The binder, a nanobody, covers a surface of the ribosome-associated translation inhibitor RaiA from Pelagicoccus that spans one side of a helix and a neighbouring stretch near the N-terminus. All complexes described here are computer models, and every binding outcome is a prediction drawn from them, not a measurement.

Target sequence: MHVQTIDGRLPIQVETVNLKLRNHFKEALLGKACRLFRRHSQLLGVKLRVRREETGTSPSRYLATVQLVLPGYDRIVVKKGERLPNLLSETLEVAGRQLRRRARALRAKKRS

Starting nanobody: EVQLVESGGGLVQAGGSLRLSCVASGITVSDAFLAWYRQPPGNERDWVATIFRTRIEYADSVKGRFTVSRDNAKNTLYLQMNSLEPEDTATYYCWDIENRIWGQGTLVTVSS

Computed backbone of the complex, before any changes:
Amino acid sequence: MHVQTIDGRLPIQVETVNLKLRNHFKEALLGKACRLFRRHSQLLGVKLRVRREETGTSPSRYLATVQLVLPGYDRIVVKKGERLPNLLSETLEVAGRQLRRRARALRAKKRS
Amino acid sequence: EVQLVESGGGLVQAGGSLRLSCVASGITVSDAFLAWYRQPPGNERDWVATIFRTRIEYADSVKGRFTVSRDNAKNTLYLQMNSLEPEDTATYYCWDIENRIWGQGTLVTVSS
Repeated sequence: MHVQTIDGRLPIQVETVNLKLRNHFKEALLGKACRLFRRHSQLLGVKLRVRREETGTSPSRYLATVQLVLPGYDRIVVKKGERLPNLLSETLEVAGRQLRRRARALRAKKRS
Repeated sequence: EVQLVESGGGLVQAGGSLRLSCVASGITVSDAFLAWYRQPPGNERDWVATIFRTRIEYADSVKGRFTVSRDNAKNTLYLQMNSLEPEDTATYYCWDIENRIWGQGTLVTVSS
């Protein structure tokens, strides 16, 4: 399966391995990722990678990776699952929680 | 309701220049995730450029020749296209990534 980079070489990249996403679904993912930038001014980039695992058994499993590009160290969220839409939504939700946690920690350091 | 209306397309000779406009309503252009796409005859839509706040990215095929800009008072996004080549012939679309709204498109034809 070829690697497919979605539109927004801006700070948002979506790659797929061993699967093909329908365009409307890719667009929905991009929209959700955009909302992270709106809420988190220090976010420099989002790299989402989705791989269909070669298990040889049913049901298929997927690996989702969201890499948050940030000043300093990146944050990486990895989740596995069998229902792709739920997996991707959950992975982005976890990424959002990590960004909020980081923001709180940074504010605490500046006050001290 | 978000609306995007493109204009400024037309026939131009190779080596020429053309400026496309995308007038927006229902969003504020200075704070929106916006992109330019183009669809060459008989092909799928290709990404051209994306802008969000101060960040702009271009497809490799148009870097140095195309420039994205905004006029916030007119709530308008622009695509300045210079050194046009026949391969730039396409219908050009403005896209609101976050709200998933496309404009109607404006046709650019570059003749040799």

Numbering runs sequentially along each chain, without an antibody scheme. Edits are always in the binder, and each design is compared with the parent sequence, the best one so far.

## Design 1

T50→S and E57→S, both in CDR2, leave predicted binding essentially unchanged. Both serines still touch target L10, although position 57 loses target R9, suggesting that this contact contributes little. The starting nanobody remains the parent sequence.

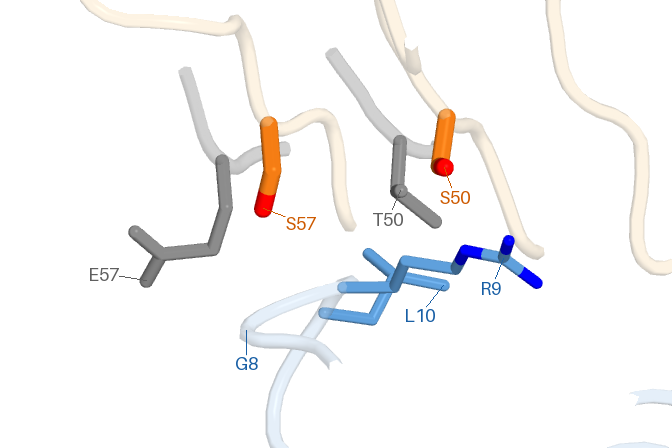
E57→S and T50→S near target G8, R9 and L10, with old side chains gray, new ones orange and target residues blue. Only one of the repeated predictions is pictured each time, with dashes for its possible hydrogen bonds; the text follows the consensus of the predictions, so the two can differ.

## Design 2

F33→Y in CDR1 and I51→F in CDR2 are predicted to weaken binding sharply, leaving no reliable pose. Binder F33 lies against target L10, I12, C34 and F37, a nonpolar patch that may disfavor a hydroxyl. Binder I51 has no consistent target contact, but enlarging it could disturb CDR2.

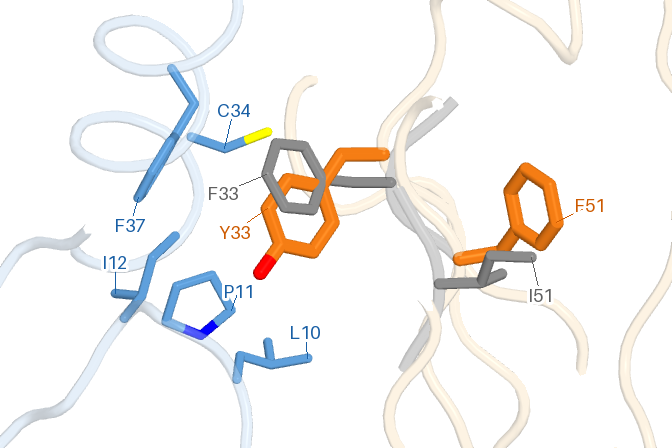
F33→Y and I51→F with target L10, I12, C34 and F37.

## Design 3

With D31→N in CDR1 and W95→L in CDR3, predicted binding is much weaker and the placement uncertain. Asparagine cannot keep D31's salt bridge to target R38, and leucine offers less surface than the tryptophan covering target E27 and L30. Either loss could matter.

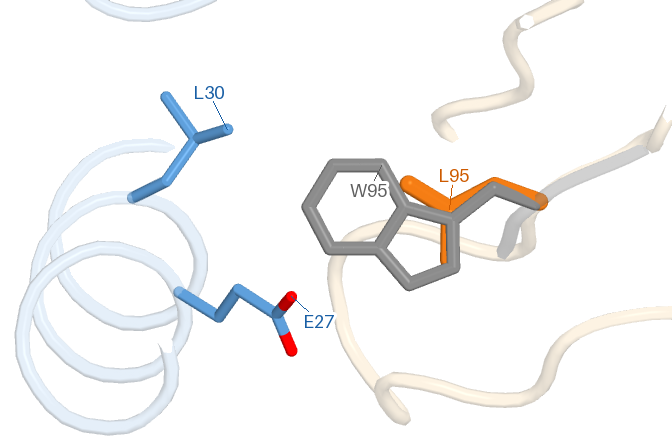
W95→L, overlaid on the parent's pose, with target E27 and L30.

## Design 4

The CDR3 edits I97→V and E98→D are predicted to weaken binding greatly, and no dependable complex emerges. Binder I97 touches target L30 and C34, while E98 lies against target R35 and pairs with R38. Each replacement is one carbon shorter, so reach may be the problem.

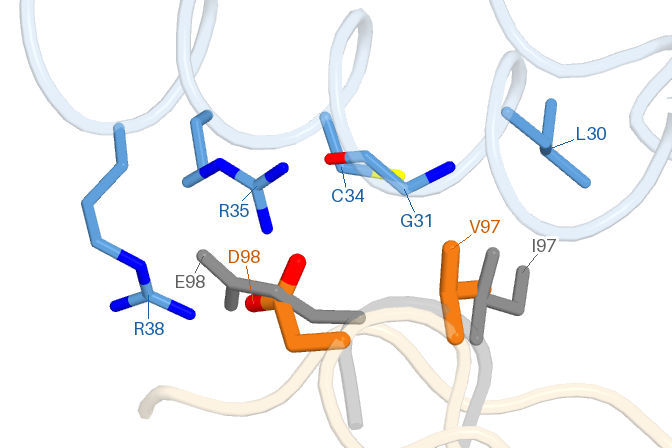
E98→D and I97→V, overlaid on the parent's pose, with target L30, C34, R35 and R38.

## Design 5

Combining E57→D with W95→L weakens predicted binding severely, again without a credible pose. Position 57, beside target R9 and L10, accepted serine in design 1. Suspicion therefore falls on losing the tryptophan, an edit shared with design 3 but never tested alone.

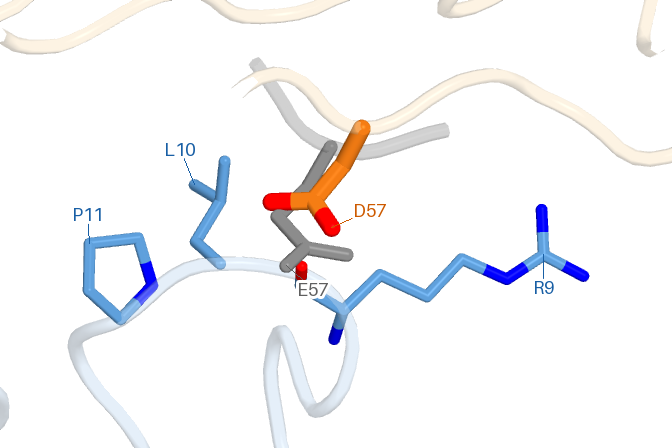
E57→D beside target R9, L10 and P11.

## Design 6

T50→L and R53→D in CDR2 are predicted to weaken binding substantially, with the pose unresolved. Aspartate should relieve the like-charge pairing of binder R53 with target R38, but no benefit shows. Leucine may be too bulky where threonine meets target L10.

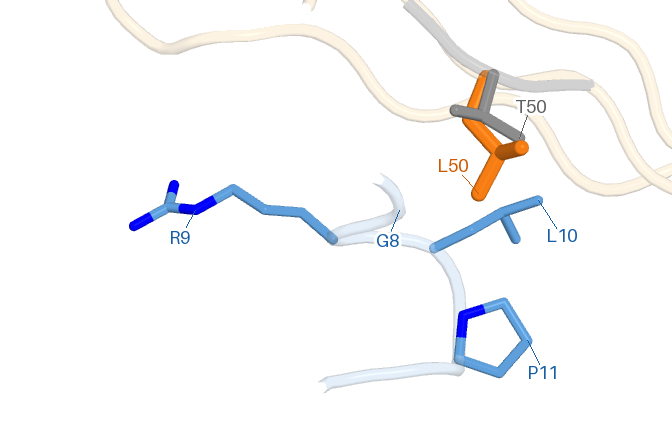
T50→L, overlaid on the parent's pose, with target G8, R9, L10 and P11.

## Design 7

Predicted binding falls steeply with T50→S and F52→T, and the binder has no clear placement. Serine was tolerated in design 1, which points toward F52→T. Binder F52 only grazes target F37 and R38, however, so its contacts do not explain the size of the loss.

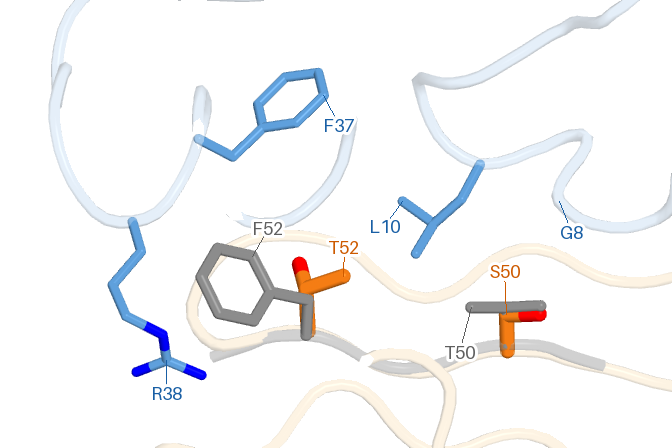
F52→T and T50→S, overlaid on the parent's pose, with target L10, F37 and R38.

## Design 8

F52→R, paired with R100→K in CDR3, is predicted to weaken binding markedly and yields no trustworthy pose. Arginine at 52 would bring positive charge near target R38. Lysine keeps the charge at 100 but may fit differently against target E27 and A28.

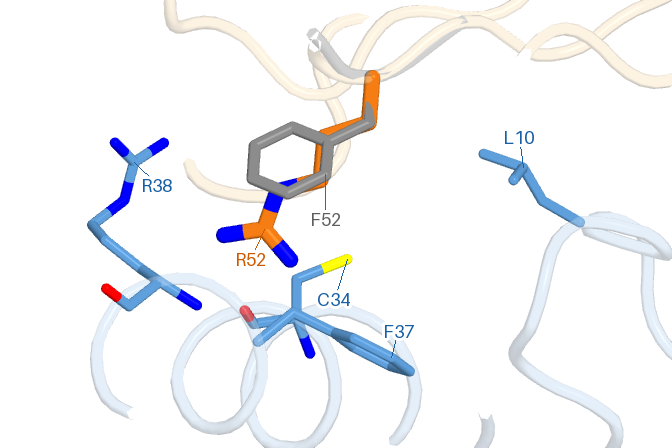
F52→R, overlaid on the parent's pose, with target C34, F37 and R38.

## Design 9

For F52→M and I97→E, the prediction is far weaker binding with no settled pose. Methionine keeps position 52 nonpolar, while glutamate puts a charge where isoleucine meets target L30 and C34. Burying that charge is a plausible cost. The starting nanobody is still the parent sequence.

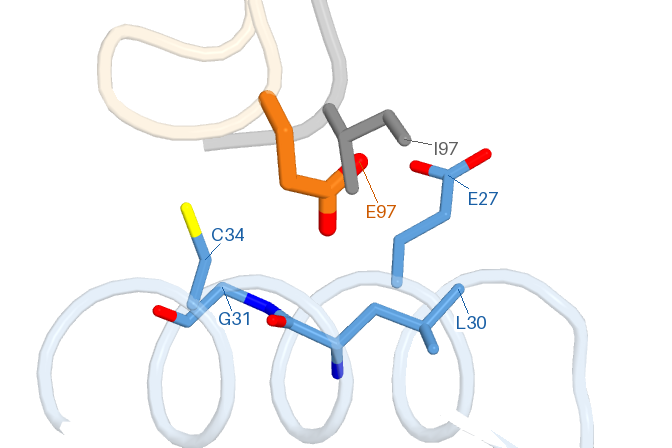
I97→E with target E27, L30, G31 and C34.

## Design 10

T54→D and E57→Y in CDR2 are predicted to strengthen binding. The pose shifts, and position 57 trades target R9 and L10 for I6 and P11, nonpolar partners suited to a ring, while hydrogen bonding to the backbone of target L44. Position 54, previously without a steady contact, forms a backbone-to-backbone hydrogen bond with target Q4. Binder W47, T50 and F52 also gain packing against target L10, P11 and R38, respectively. Both edits enter the parent sequence.

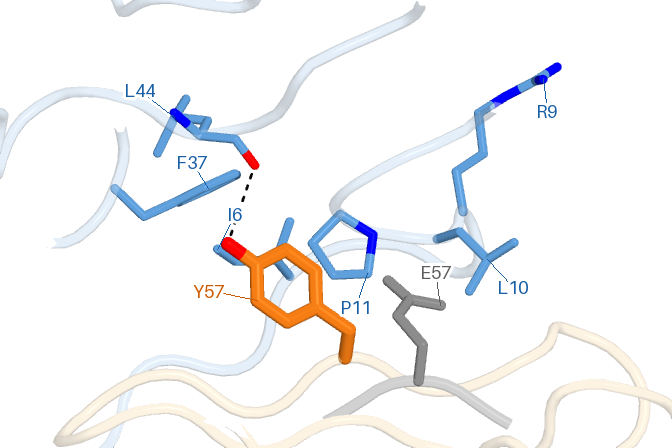
E57→Y with target I6, P11, F37 and L44.

## Design 11

The CDR1 pair D31→E and F33→M is predicted to weaken binding. Methionine keeps the ring's contacts with target P11, C34 and F37 and adds I12. Glutamate, despite retaining the charge, loses the salt bridge and hydrogen bond to target R38, suggesting that side-chain length matters here.

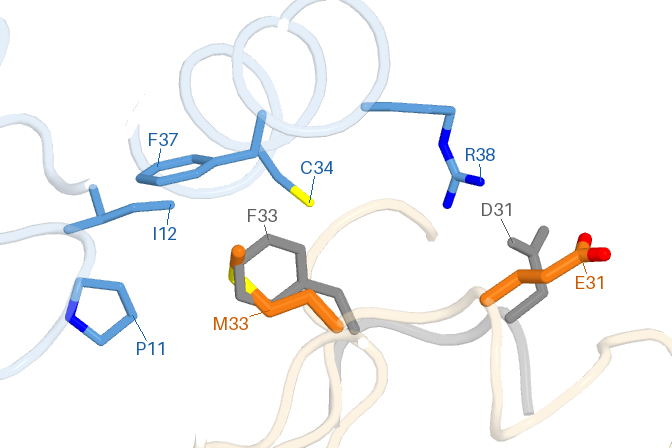
F33→M and D31→E with target P11, C34, F37 and R38.

## Design 12

With F52→L and Y58→Q in CDR2, predicted binding strengthens. Leucine keeps target F37 and exchanges R38 for the nonpolar P11. Where tyrosine only packed against target T5, glutamine also hydrogen bonds to D7 and pairs its backbone with I6 and G8. Binder D60 gains a bond to the target G8 backbone too. CDR2 appears to lie along the target's strand as a sheet partner would. Both edits are carried forward.

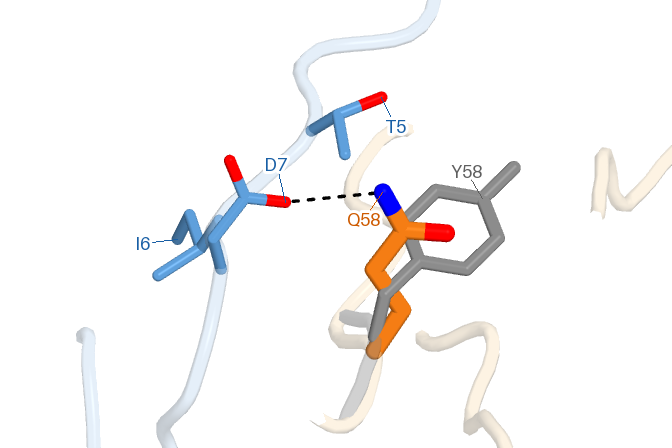
Y58→Q alongside target T5, I6 and D7.

## Design 13

F33→M and D54→G are predicted to weaken binding greatly. Methionine retains target C34, F37 and R38, but position 54 loses its backbone bond to target Q4. Binder R55 loses its bonds to the target S41 and L43 backbones, while R53 gains bonds to target H40 and S41. Glycine's flexibility may let the loop rearrange, though methionine could share the blame.

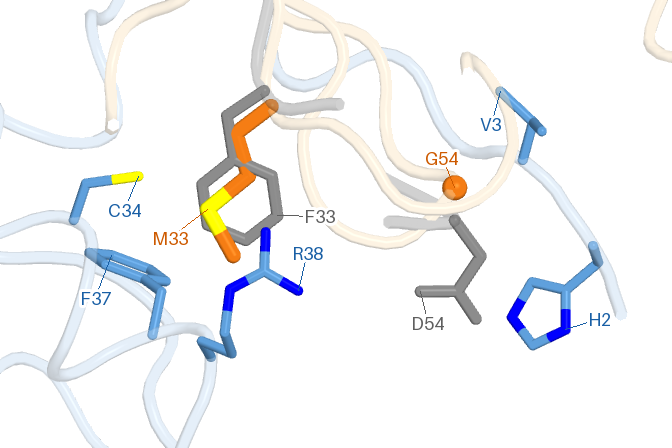
F33→M and D54→G with target V3, C34, F37 and R38.

## Design 14

A large weakening of binding is predicted for L52→F and R55→H. Phenylalanine returns to target R38 at the expense of P11. Binder R55 bonds to the target S41 and L43 backbones and lies against L44, whereas histidine touches only target I6, probably lacking the reach.

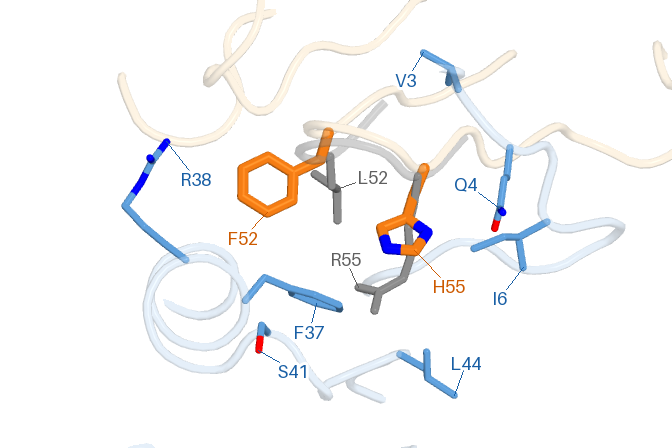
R55→H and L52→F with target I6, F37, R38, S41 and L44.

## Design 15

Y57→F and Q58→Y leave predicted binding much weaker. Phenylalanine keeps target I6 and P11 but loses L44, consistent with the tyrosine hydroxyl supplying that hydrogen bond. Tyrosine at 58 retains only target T5, giving up the bonds to I6, D7 and G8.

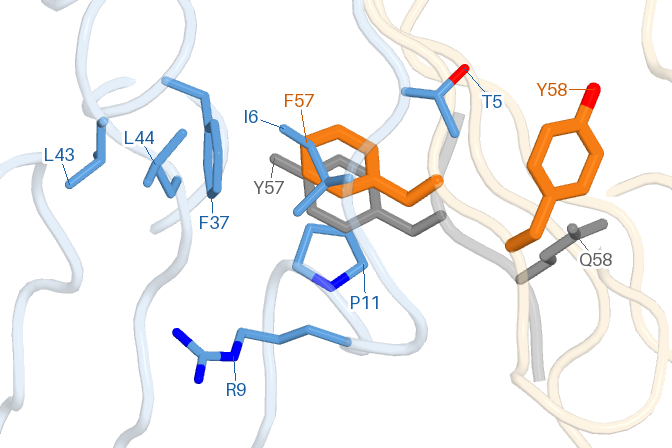
Y57→F and Q58→Y with target T5, I6, P11 and L44.

## Design 16

D31→S and L52→G are predicted to weaken binding drastically, and no convincing pose remains. Serine cannot form a salt bridge with target R38, and glycine has no side chain to cover target P11 and F37.

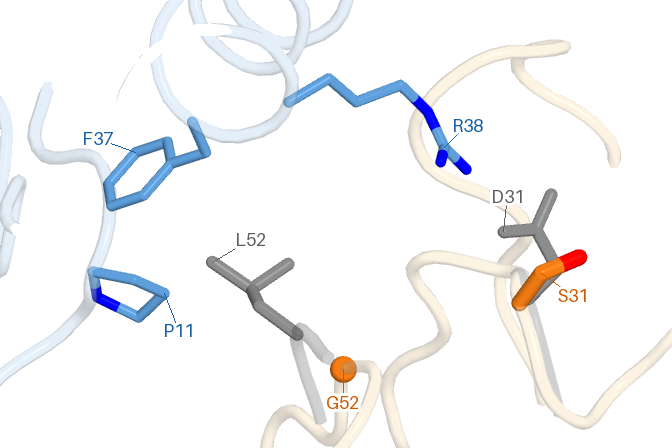
L52→G and D31→S, overlaid on the parent's pose, with target P11, F37 and R38.

## Design 17

With F33→Y and Q58→Y, binding is predicted to weaken considerably. Tyrosine at 33 keeps its packing and adds a hydrogen bond to the target R38 backbone. Position 58 loses steady contact, and binder D60 and K63 release target G8 and D7. As in design 15, losing the glutamine seems the likelier cause. Design 12 remains the parent sequence.

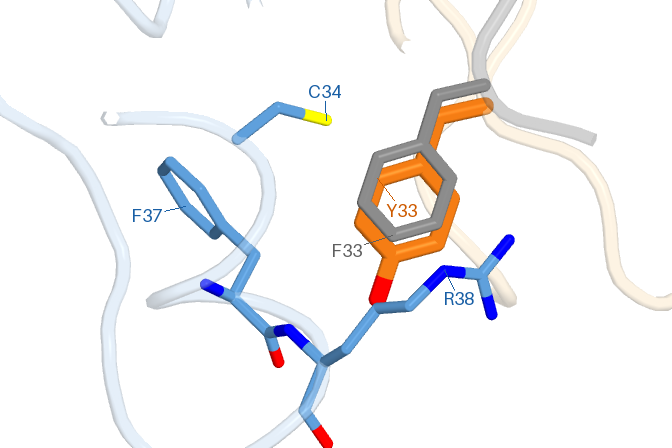
F33→Y against target C34, F37 and R38.

## Design 18

D54→Y and R100→T are predicted to strengthen binding. Tyrosine preserves the backbone bond to target Q4 and adds packing against the nonpolar M1. Threonine keeps target E27 but drops A28. Nearby, binder E98 gains packing and a hydrogen bond with target R35, while I97 loses target L30. Either edit could supply the gain, and both join the parent sequence.

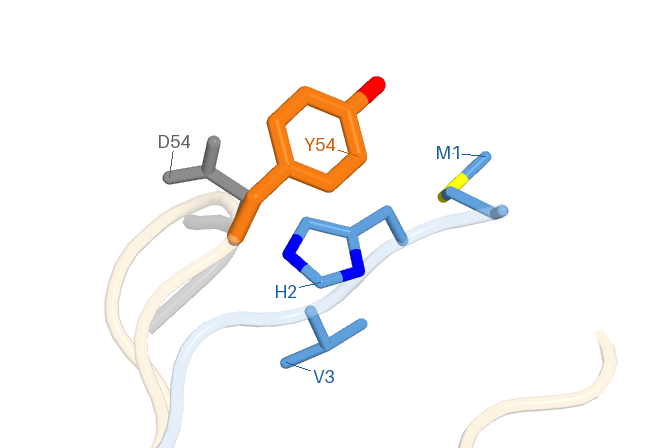
D54→Y beside target M1, H2 and V3.

## Design 19

Y54→I and Y57→Q weaken predicted binding sharply. The pose shifts and position 54 loses target M1 and Q4. Glutamine bonds to the target R9 and L10 backbones but gives up I6 and L44, and binder R55 loses its bonds to target Q4 and S41. The rings may help hold CDR2 in place.

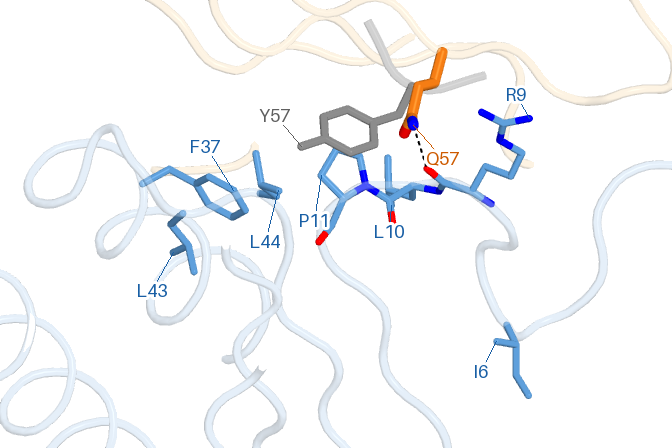
Y57→Q with target I6, R9, L10, P11 and L44.

## What the predictions favor

Design 18 is the best overall, with much stronger predicted binding than the start and a confidently modeled interface. It carries F52→L, T54→Y, E57→Y, Y58→Q and R100→T.

Final nanobody: EVQLVESGGGLVQAGGSLRLSCVASGITVSDAFLAWYRQPPGNERDWVATILRYRIYQADSVKGRFTVSRDNAKNTLYLQMNSLEPEDTATYYCWDIENTIWGQGTLVTVSS

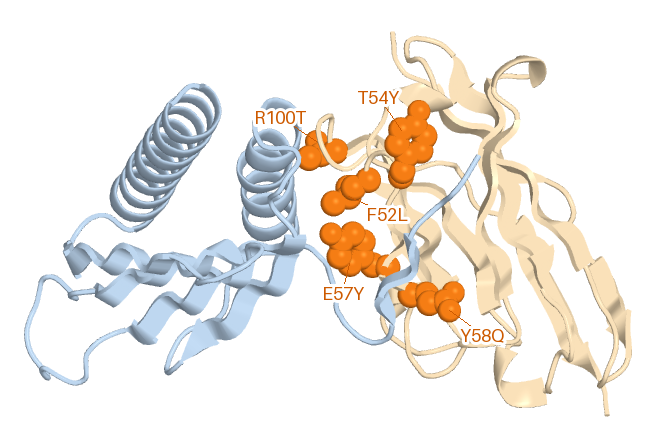
The final complex, target pale blue and binder pale orange, with side chains that differ from the start as orange spheres.

The predictions favor a CDR2 whose backbone pairs with target Q4, I6 and G8 through binder positions 54, 56 and 58. Its preferred side chains are leucine at 52 against target P11 and F37, tyrosine at 54 against M1, a long arginine at 55 reaching S41 and L43, tyrosine at 57 bridging I6 and L44, and glutamine at 58 bonding to D7.

Along the target helix, they favor nonpolar cover from binder F33, W95 and I97, with the acids D31 and E98 flanking target R38. Threonine suffices at 100.

Since edits come in pairs, individual preferences remain inferences. The models argue against changing the length of those acids, shrinking W95 or R55, charging position 97, and placing glycine at 52 or 54, tyrosine at 58, or a residue at 57 that loses the hydrogen bond to target L44.